# Side-chain swaps in a nanobody against an AbrB-family protein

Our target was an AbrB/MazE/SpoVT family DNA-binding domain-containing protein from Priestia: MKSTGIECVIREGGRVVIPSKLRSILAIRNKDILEIKKEHETIFLTKHDFVSVSIQEGYWYNPVDSKGRIVIPEDIRIQLNINNRDVLLVYMEDEFLVLKKQVE

Our starting binder was a 125-residue nanobody: QVQLVETGGGLVQPGGSLRLSCTASGFTFSDNKMNWVRQAPGKGLEWLSGISPGGDSTYYADSVKGRFTISRDNAKNTLYLQMNSLQPDDTAVYFCAKDGKLDPEDDDEDDDQIWGQGTQVTVSS

Predicted structure:
């Protein structure tokens, strides 16, 4: 898992912006569905492949909008105590975009 | 308009050195923290180093500590990366980047990180 040096602010409703460079690398387009999973203190996002992978228990699925935003599910935000204006650190691992809450 | 132009890449042998430069325009360079990142073939982005606006504080990823040195010349709007002891795993396109937090409520419609076009560094015997 490698740091990108990118920091994202989470806003009301759980919205974060996926950096355009990272969307290009991961081939993420407007209206694509991302699979979202929490493991311990870490949030994993990857593009959902409807051809190869069925919808799974323990995952959330949200679309990317026209401005590259994605909603982090409320259940995850509650479990990780993520609030409006918190900062998420951005990492990459294989085809995953990885987010971690910045600890003060 | 914001513009970053990286130069100084090239082909070097293992153990060699290169100095990268990044010339900035379209913003107040001295007010901004700057970074170097790289993308190896078929890989994602890797942050390498950052430097404070005044140049007083420098930061490095563990993978480059002791080998790479970031610096800046605010009078010339130029960012530098001195790379020593280069190895084949350092082969990548190197980008300079203007630091900033991506905020979905930012009134500026530009949610893009600001990167240059990059400069290719190839380490091969």
């Amino acid at each position: 898992m490698k740091s990108t040096g990118i920091e994202c602010v989470i806003r009301e409703g759980g919205r974060v912006v996926i950096p355009s460079k990272l969307r290009s690398i991961l081939a993420i387009r407007n209206k694509d569905i991302l699979e979202i999973k929490k493991e311990h203190e870490t949030i994993f996002l990857t593009k959902h492949d409807f051809v190869s992978v069925s919808i799974q228990e323990g995952y959330w699925y949200n679309p990317v909008d026209s401005k590259g935003r994605i909603v982090i599910p409320e259940d995850i935000r509650i479990q990780l105590n993520i609030n409006n204006r918190d900062v998420l650190l951005v990492y990459m691992e294989d085809e995953f975009l990885v987010l971690k809450k910045q600890v003060e | 308009q914001v513009q970053l132009v990286e130069t100084g890449g090239g082909l070097v042998q293992p153990g060699g050195s290169l100095r990268l430069s990044c010339t900035a325009s379209g913003f107040t360079f001295s007010d901004n923290k700057m970074n170097w990142v790289r993308q190896a073939p078929g890989k994602g982005l890797e942050w390498l180093s950052g430097i404070s606006p005044g140049g007083d504080s420098t930061y490095y990823a563990d993978s480059v500590k002791g080998r790479f040195t970031i610096s800046r010349d605010n009078a010339k709007n130029t960012l530098y990366l001195q790379m020593n002891s280069l190895q084949p795993d350092d082969t990548a396109v190197y980008f300079c980047a203007k630091d900033g937090k991506l905020d979905p409520e930012d009134d500026d419609e530009d949610d893009d990180q600001i990167w240059g076009q990059g400069t290719q560094v190839t380490v091969s015997s």

Let's begin at the site, numbering each chain sequentially rather than by an antibody scheme. The binder's framework met the target's N-terminal loop and the helix bearing K21, L22 and I25. Its CDR3 loop ran along the target strand from E7 to V9 and reached the target's arginines R11, R15 and R69.

All structures and changes in binding here were computed, not measured. Each variant carried one swap and was compared with the best design so far, the incumbent.

## Variant 1: K101L

The likely effect of K101L, in CDR3, was that binding got neither stronger nor weaker. Leucine lay against the target's E7, V9 and V87, just as lysine had, and the binder's L45 picked up target T4. The positive charge seemed dispensable, but the incumbent stayed.

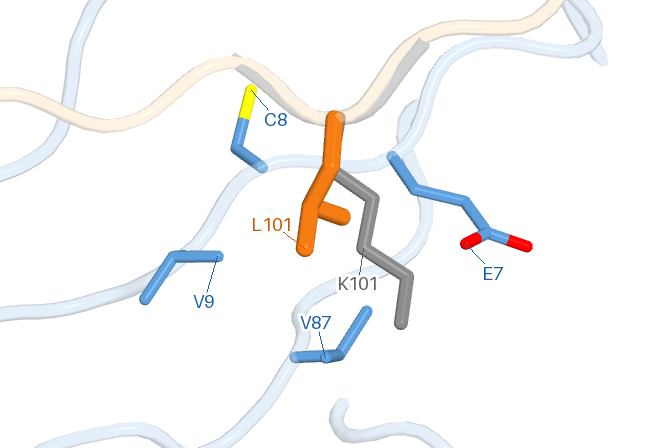
K101L beside target E7, C8, V9 and V87, with the old side chain gray, the new one orange and target residues blue. The close-ups each come from a single predicted structure, whose polar contacts are dashed; the text follows the consensus of the predictions, so the two can differ.

## Variant 2: D111V

D111V, compared with the incumbent, produced far looser predicted binding. This CDR3 aspartate had no lasting contact with the target, yet with valine the binder could not be placed reliably. The contacts did not explain the loss, and the swap was dropped.

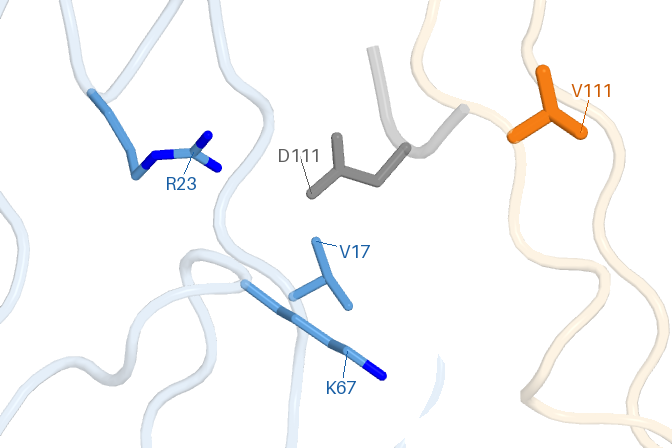
D111V with target V17, R23 and K67.

## Variant 3: L102E

When L102E was applied, the hold on the target was expected to weaken. In CDR3, L102 had made backbone hydrogen bonds with target E7 and V9 while resting against C8 and P19. Glutamate left the binding geometry uncertain, perhaps because a charge was costly in that largely nonpolar spot. Leucine stayed.

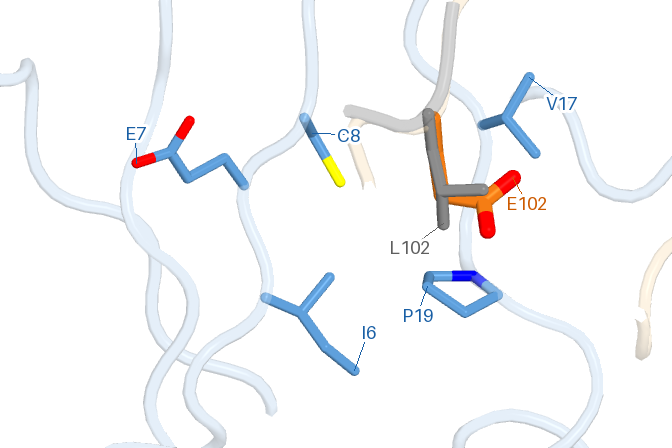
L102E among target I6, E7, C8, V17 and P19.

## Variant 4: P104D

The likely effect of P104D was much weaker binding. The CDR3 proline had nestled against target V17, R11, R15 and R69. You might expect an acid to suit those arginines, but no dependable complex emerged. The ring's nonpolar surface may have mattered more than charge, and proline remained.

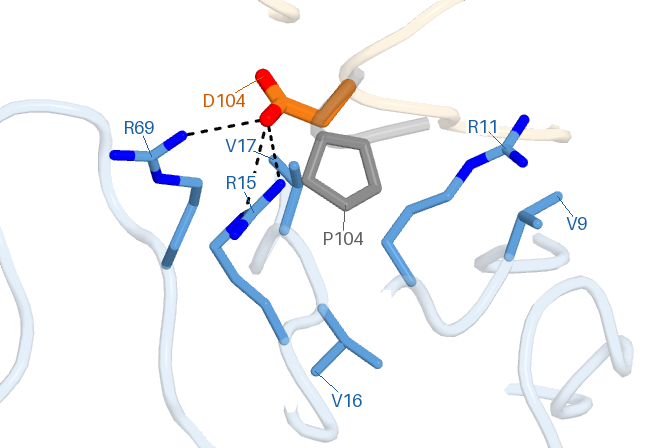
P104D with target R11, R15, V17 and R69.

## Variant 5: D99S

Set against the incumbent, D99S produced looser predicted binding. D99, near the start of CDR3, had only grazed target G5, and the serine variant had no trustworthy placement. So slight a contact offered little explanation, and the swap was discarded.

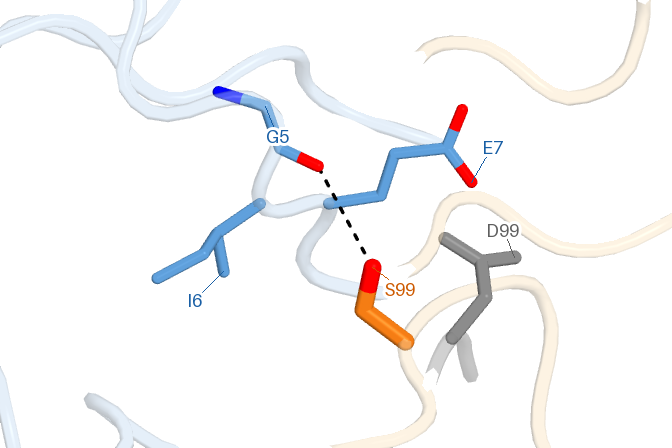
D99S near target G5, I6 and E7.

## Variant 6: P104E

With P104E applied, binding was expected to weaken sharply. Glutamate offered a longer reach than aspartate toward the target arginines that proline had touched, yet the complex was again poorly defined. Reach alone was apparently not the problem, and the incumbent stood.

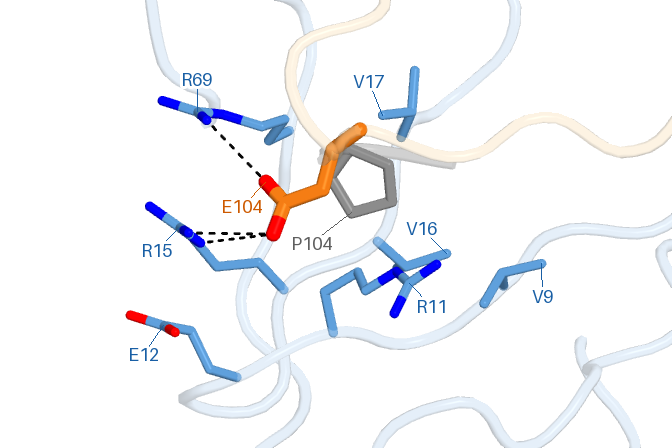
P104E with target R11, E12, R15, V17 and R69.

## Variant 7: L102M

L102M most likely made binding neither stronger nor weaker. Methionine preserved the backbone bonds to target E7 and V9 and the contacts with C8 and P19, and it also reached V17. Another hydrophobic side chain thus seemed acceptable, though it did not displace leucine.

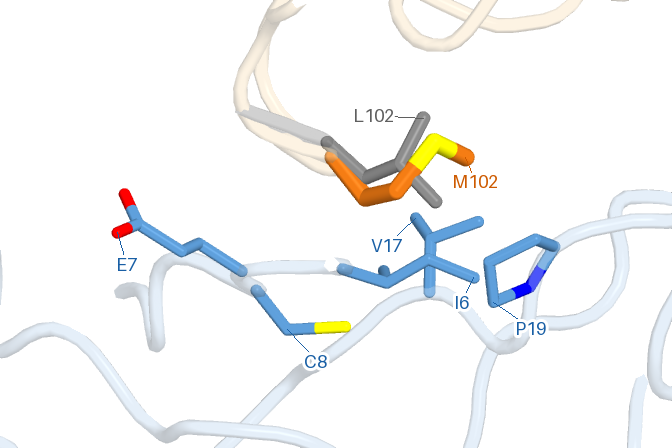
L102M among target I6, E7, C8, V17 and P19.

## Variant 8: L102I

L102I, compared with the incumbent, produced tighter predicted binding. Isoleucine retained leucine's backbone bonds and packing and added target V17. Notice that methionine had done the same, so that contact could not be the whole story. Isoleucine branches at its beta carbon and favors an extended backbone, which plausibly suited pairing with the target strand. This variant became the incumbent.

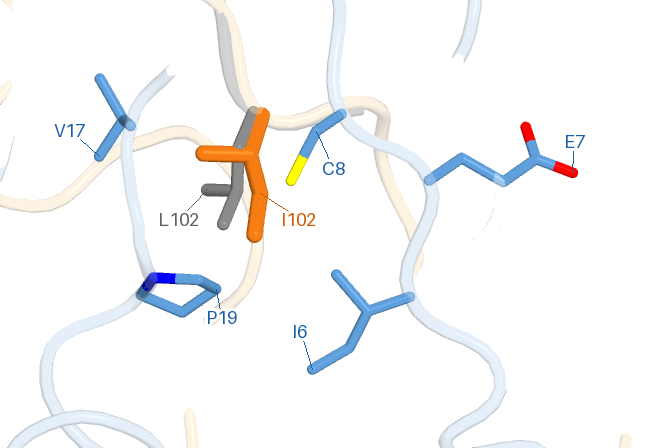
L102I among target I6, E7, C8, V17 and P19.

## Variant 9: D103L

When D103L was applied, binding was expected to weaken greatly. The CDR3 aspartate had leaned on target V9 and formed a salt bridge with R11, whereas the leucine variant found no convincing position. A side chain with no polar group may have been a poor neighbor for that arginine. Aspartate stayed.

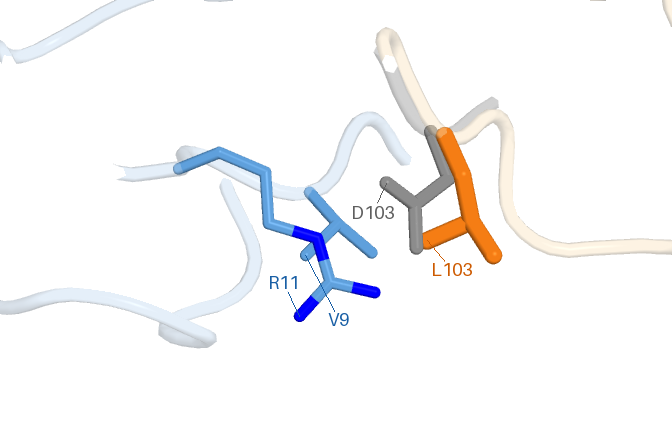
D103L beside target V9 and R11.

## Variant 10: K101I

The likely effect of K101I was no real change in binding. Lysine had touched target V9 and V87, while isoleucine touched E7, C8 and V9. Elsewhere, binder W47 gained packing with target S3, and binder D111 met target P19 and hydrogen-bonded to the S20 backbone, but binder I102 lost P19. These shifts may have cancelled out, and the incumbent held.

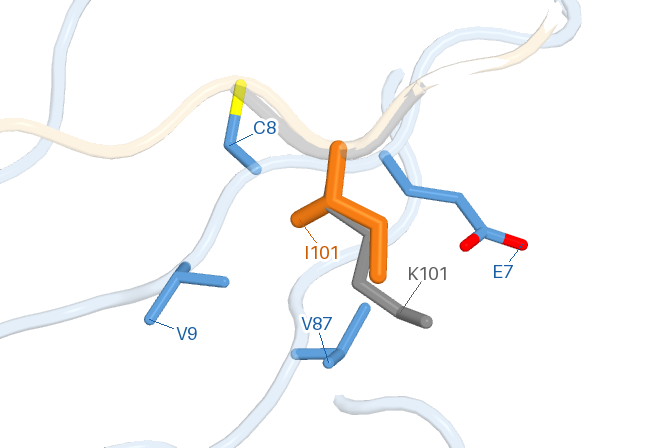
K101I beside target E7, C8, V9 and V87.

## Variant 11: D110Y

Relative to the incumbent, D110Y produced much looser predicted binding. D110, in the acidic stretch of CDR3, had no consistent partner on the target, and tyrosine left the docking in doubt. No lost contact accounted for this, and the swap was set aside.

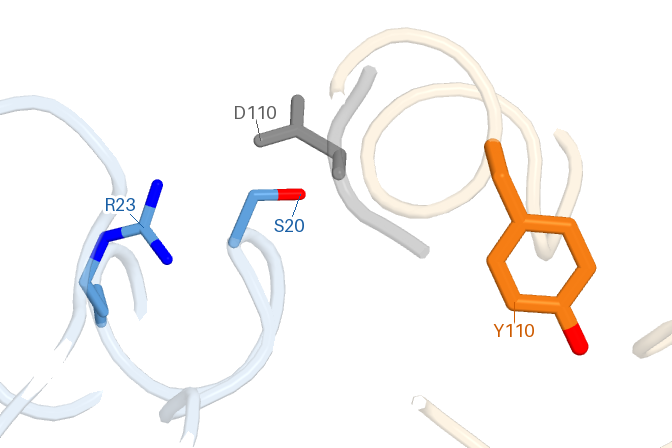
D110Y, with the variant laid onto the earlier design's pose, near target S20 and R23.

## Variant 12: K101W

With K101W in place, the grip on the target was expected to weaken severely. Lysine had lain against target V9 and V87, but the tryptophan variant gave no reliable arrangement. Since leucine and isoleucine had been tolerated, the large, rigid ring was perhaps too bulky. It was not kept.

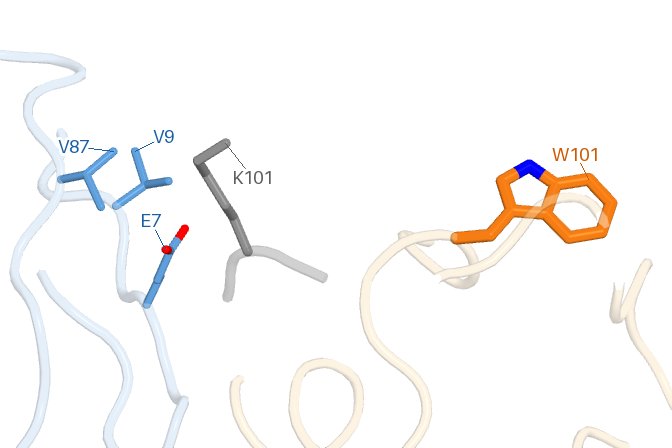
K101W, with the variant laid onto the earlier design's pose, near target E7, V9 and V87.

## Variant 13: D99F

The likely effect of D99F was that binding got stronger. Where aspartate had merely brushed target G5, phenylalanine settled against both G5 and I6, and the binder's framework residue L45 gained target M92. Glycine leaves the backbone exposed, and an aromatic ring could plausibly cover that surface as neither aspartate nor serine could. F99 joined I102 in the incumbent.

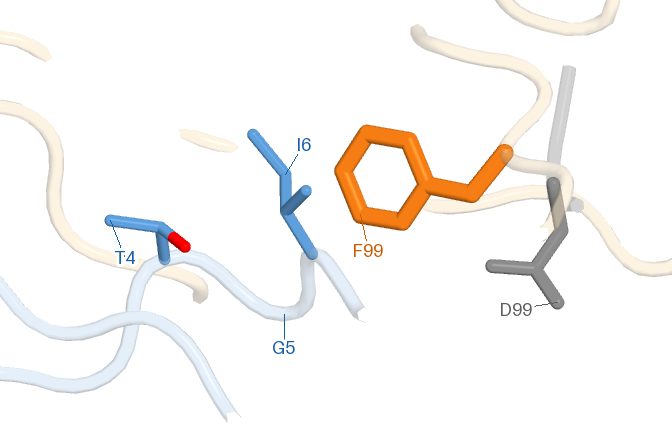
D99F beside target T4, G5 and I6.

## Variant 14: D103Y

D103Y, compared with this incumbent, produced equivalent predicted binding. Tyrosine gave up the salt bridge to target R11 but lay against both R11 and V9. Aromatic rings often associate with arginine, which may have made up the difference. Aspartate was retained.

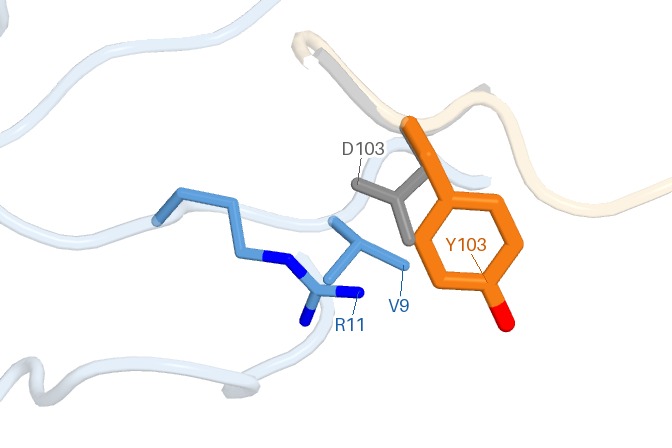
D103Y beside target V9 and R11.

## Variant 15: P104D

When P104D was applied to the binder carrying F99 and I102, binding was expected to weaken. Proline had contacted target R11, R15 and V17. Aspartate kept V17 and formed salt bridges with R15 and R69, yet still lost to the incumbent. Those bridges perhaps failed to repay the loss of packing and the cost of stripping water from the acid.

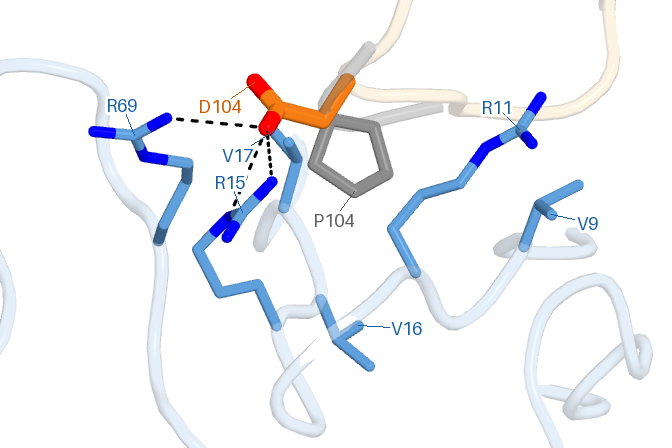
P104D with target R11, R15, V17 and R69.

## Variant 16: D103S

D103S most likely left binding about where it was. Serine lost the contact with target V9 and replaced the R11 salt bridge with a hydrogen bond involving the backbone. The charge therefore looked optional, though D103 stayed. Remember that leucine was tried before F99 arrived, so its different result could reflect the background as well as the side chain.

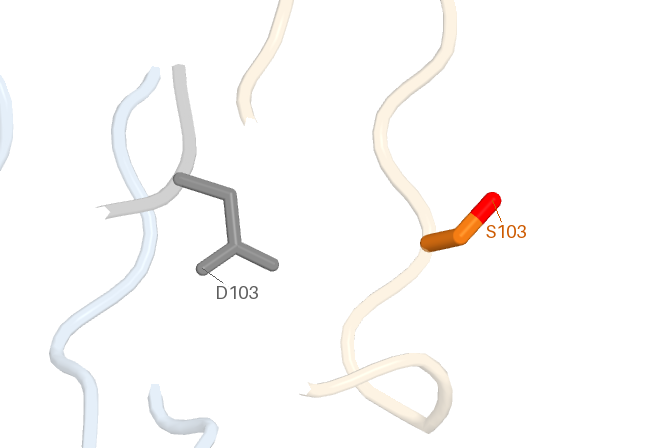
D103S, with the old binder laid onto the new pose and no target residue close enough to draw.

## Variant 17: D110Q

Against the incumbent, D110Q produced comparable predicted binding. By now the binder's D110 had a hydrogen bond to target S20, whereas glutamine made no persistent contact. Neither that bond nor the charge appeared essential here, and the incumbent was unchanged.

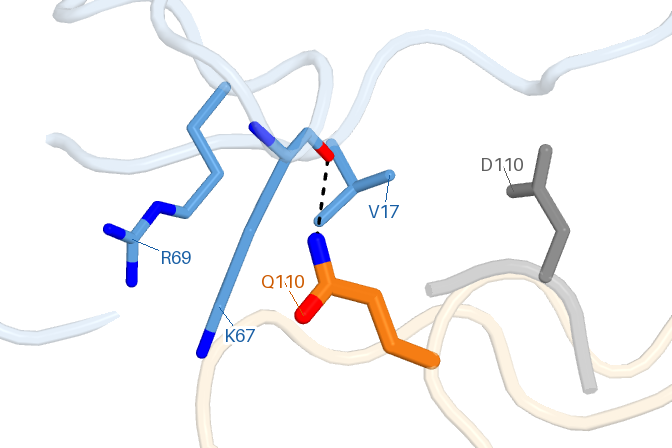
D110Q, with the old binder laid onto the new pose, near target V17, K67 and R69.

## Variant 18: P104W

With P104W applied, binding was expected to persist unchanged. Tryptophan exchanged proline's contacts with target R11, R15 and V17 for V9 and R85, while binder D107 came against target R11. Proline stayed, although another uncharged ring could apparently compensate by packing elsewhere.

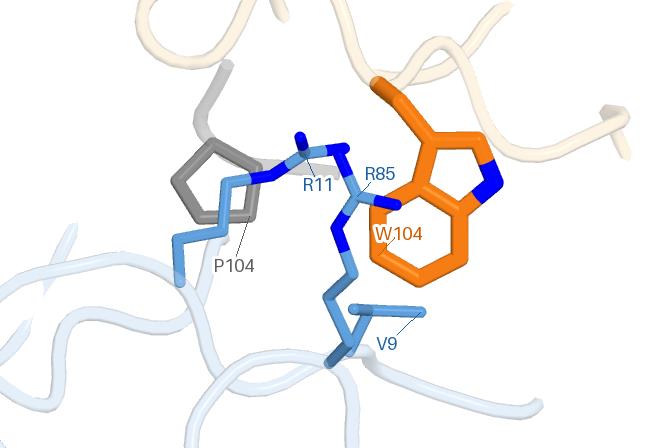
P104W, with the old binder laid onto the new pose, near target V9, R11 and R85.

## Variant 19: K101I

The likely effect of K101I, now alongside F99 and I102, was that binding got stronger. In this incumbent, lysine had no stable hold on the target. Isoleucine met target V9, and the binder's neighboring I102 gained target I6. The same swap had been neutral before D99F, which suggested that its value depended on how F99 seated the loop. I101 was carried forward.

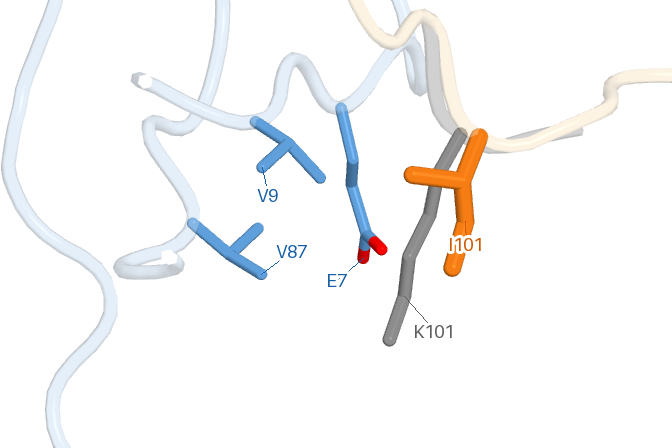
K101I beside target E7, V9 and V87.

## D99F, K101I and L102I together

The best design overall carried these three swaps: QVQLVETGGGLVQPGGSLRLSCTASGFTFSDNKMNWVRQAPGKGLEWLSGISPGGDSTYYADSVKGRFTISRDNAKNTLYLQMNSLQPDDTAVYFCAKFGIIDPEDDDEDDDQIWGQGTQVTVSS

Its predicted binding was far better than that of the start, although the modelled interface was only moderately certain.

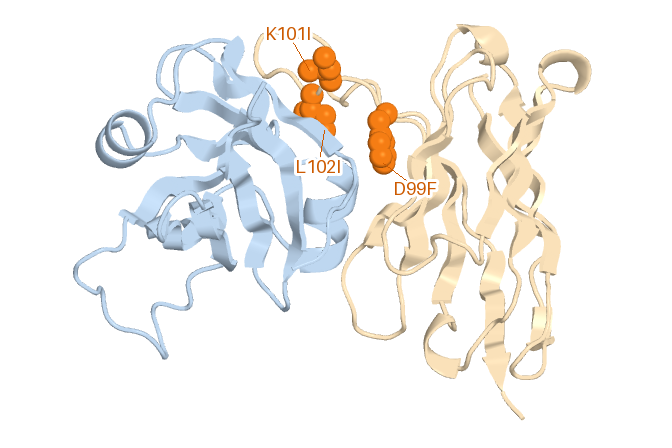
The whole final complex, with the target pale blue, the binder pale orange and the side chains from D99F, K101I and L102I as orange spheres.

So what did this target want? Above all, the predictions favored a hydrophobic CDR3 segment along the target's G5 to V9. That meant phenylalanine at binder position 99, isoleucine at 102 pairing with the strand and reaching target V17 and P19, and, once F99 was present, isoleucine at 101 against target V9.

By the target's arginines, the predictions accepted aspartate, tyrosine or serine at binder position 103 and proline or tryptophan at 104, while binder E105 supplied salt bridges. In the framework, E46 and W47 held the target's N-terminal loop, and Q39, L45, F95 and W115 met its helix. Neither E105 nor these framework residues were varied, so their preferences remained open.

In the backgrounds tried, the predictions argued against serine at binder position 99, tryptophan at 101, glutamate at 102, leucine at 103 and either acid at 104, however inviting the arginines looked. They also strongly disfavored tyrosine at 110 and valine at 111, so even a position with little contact was not necessarily free to change.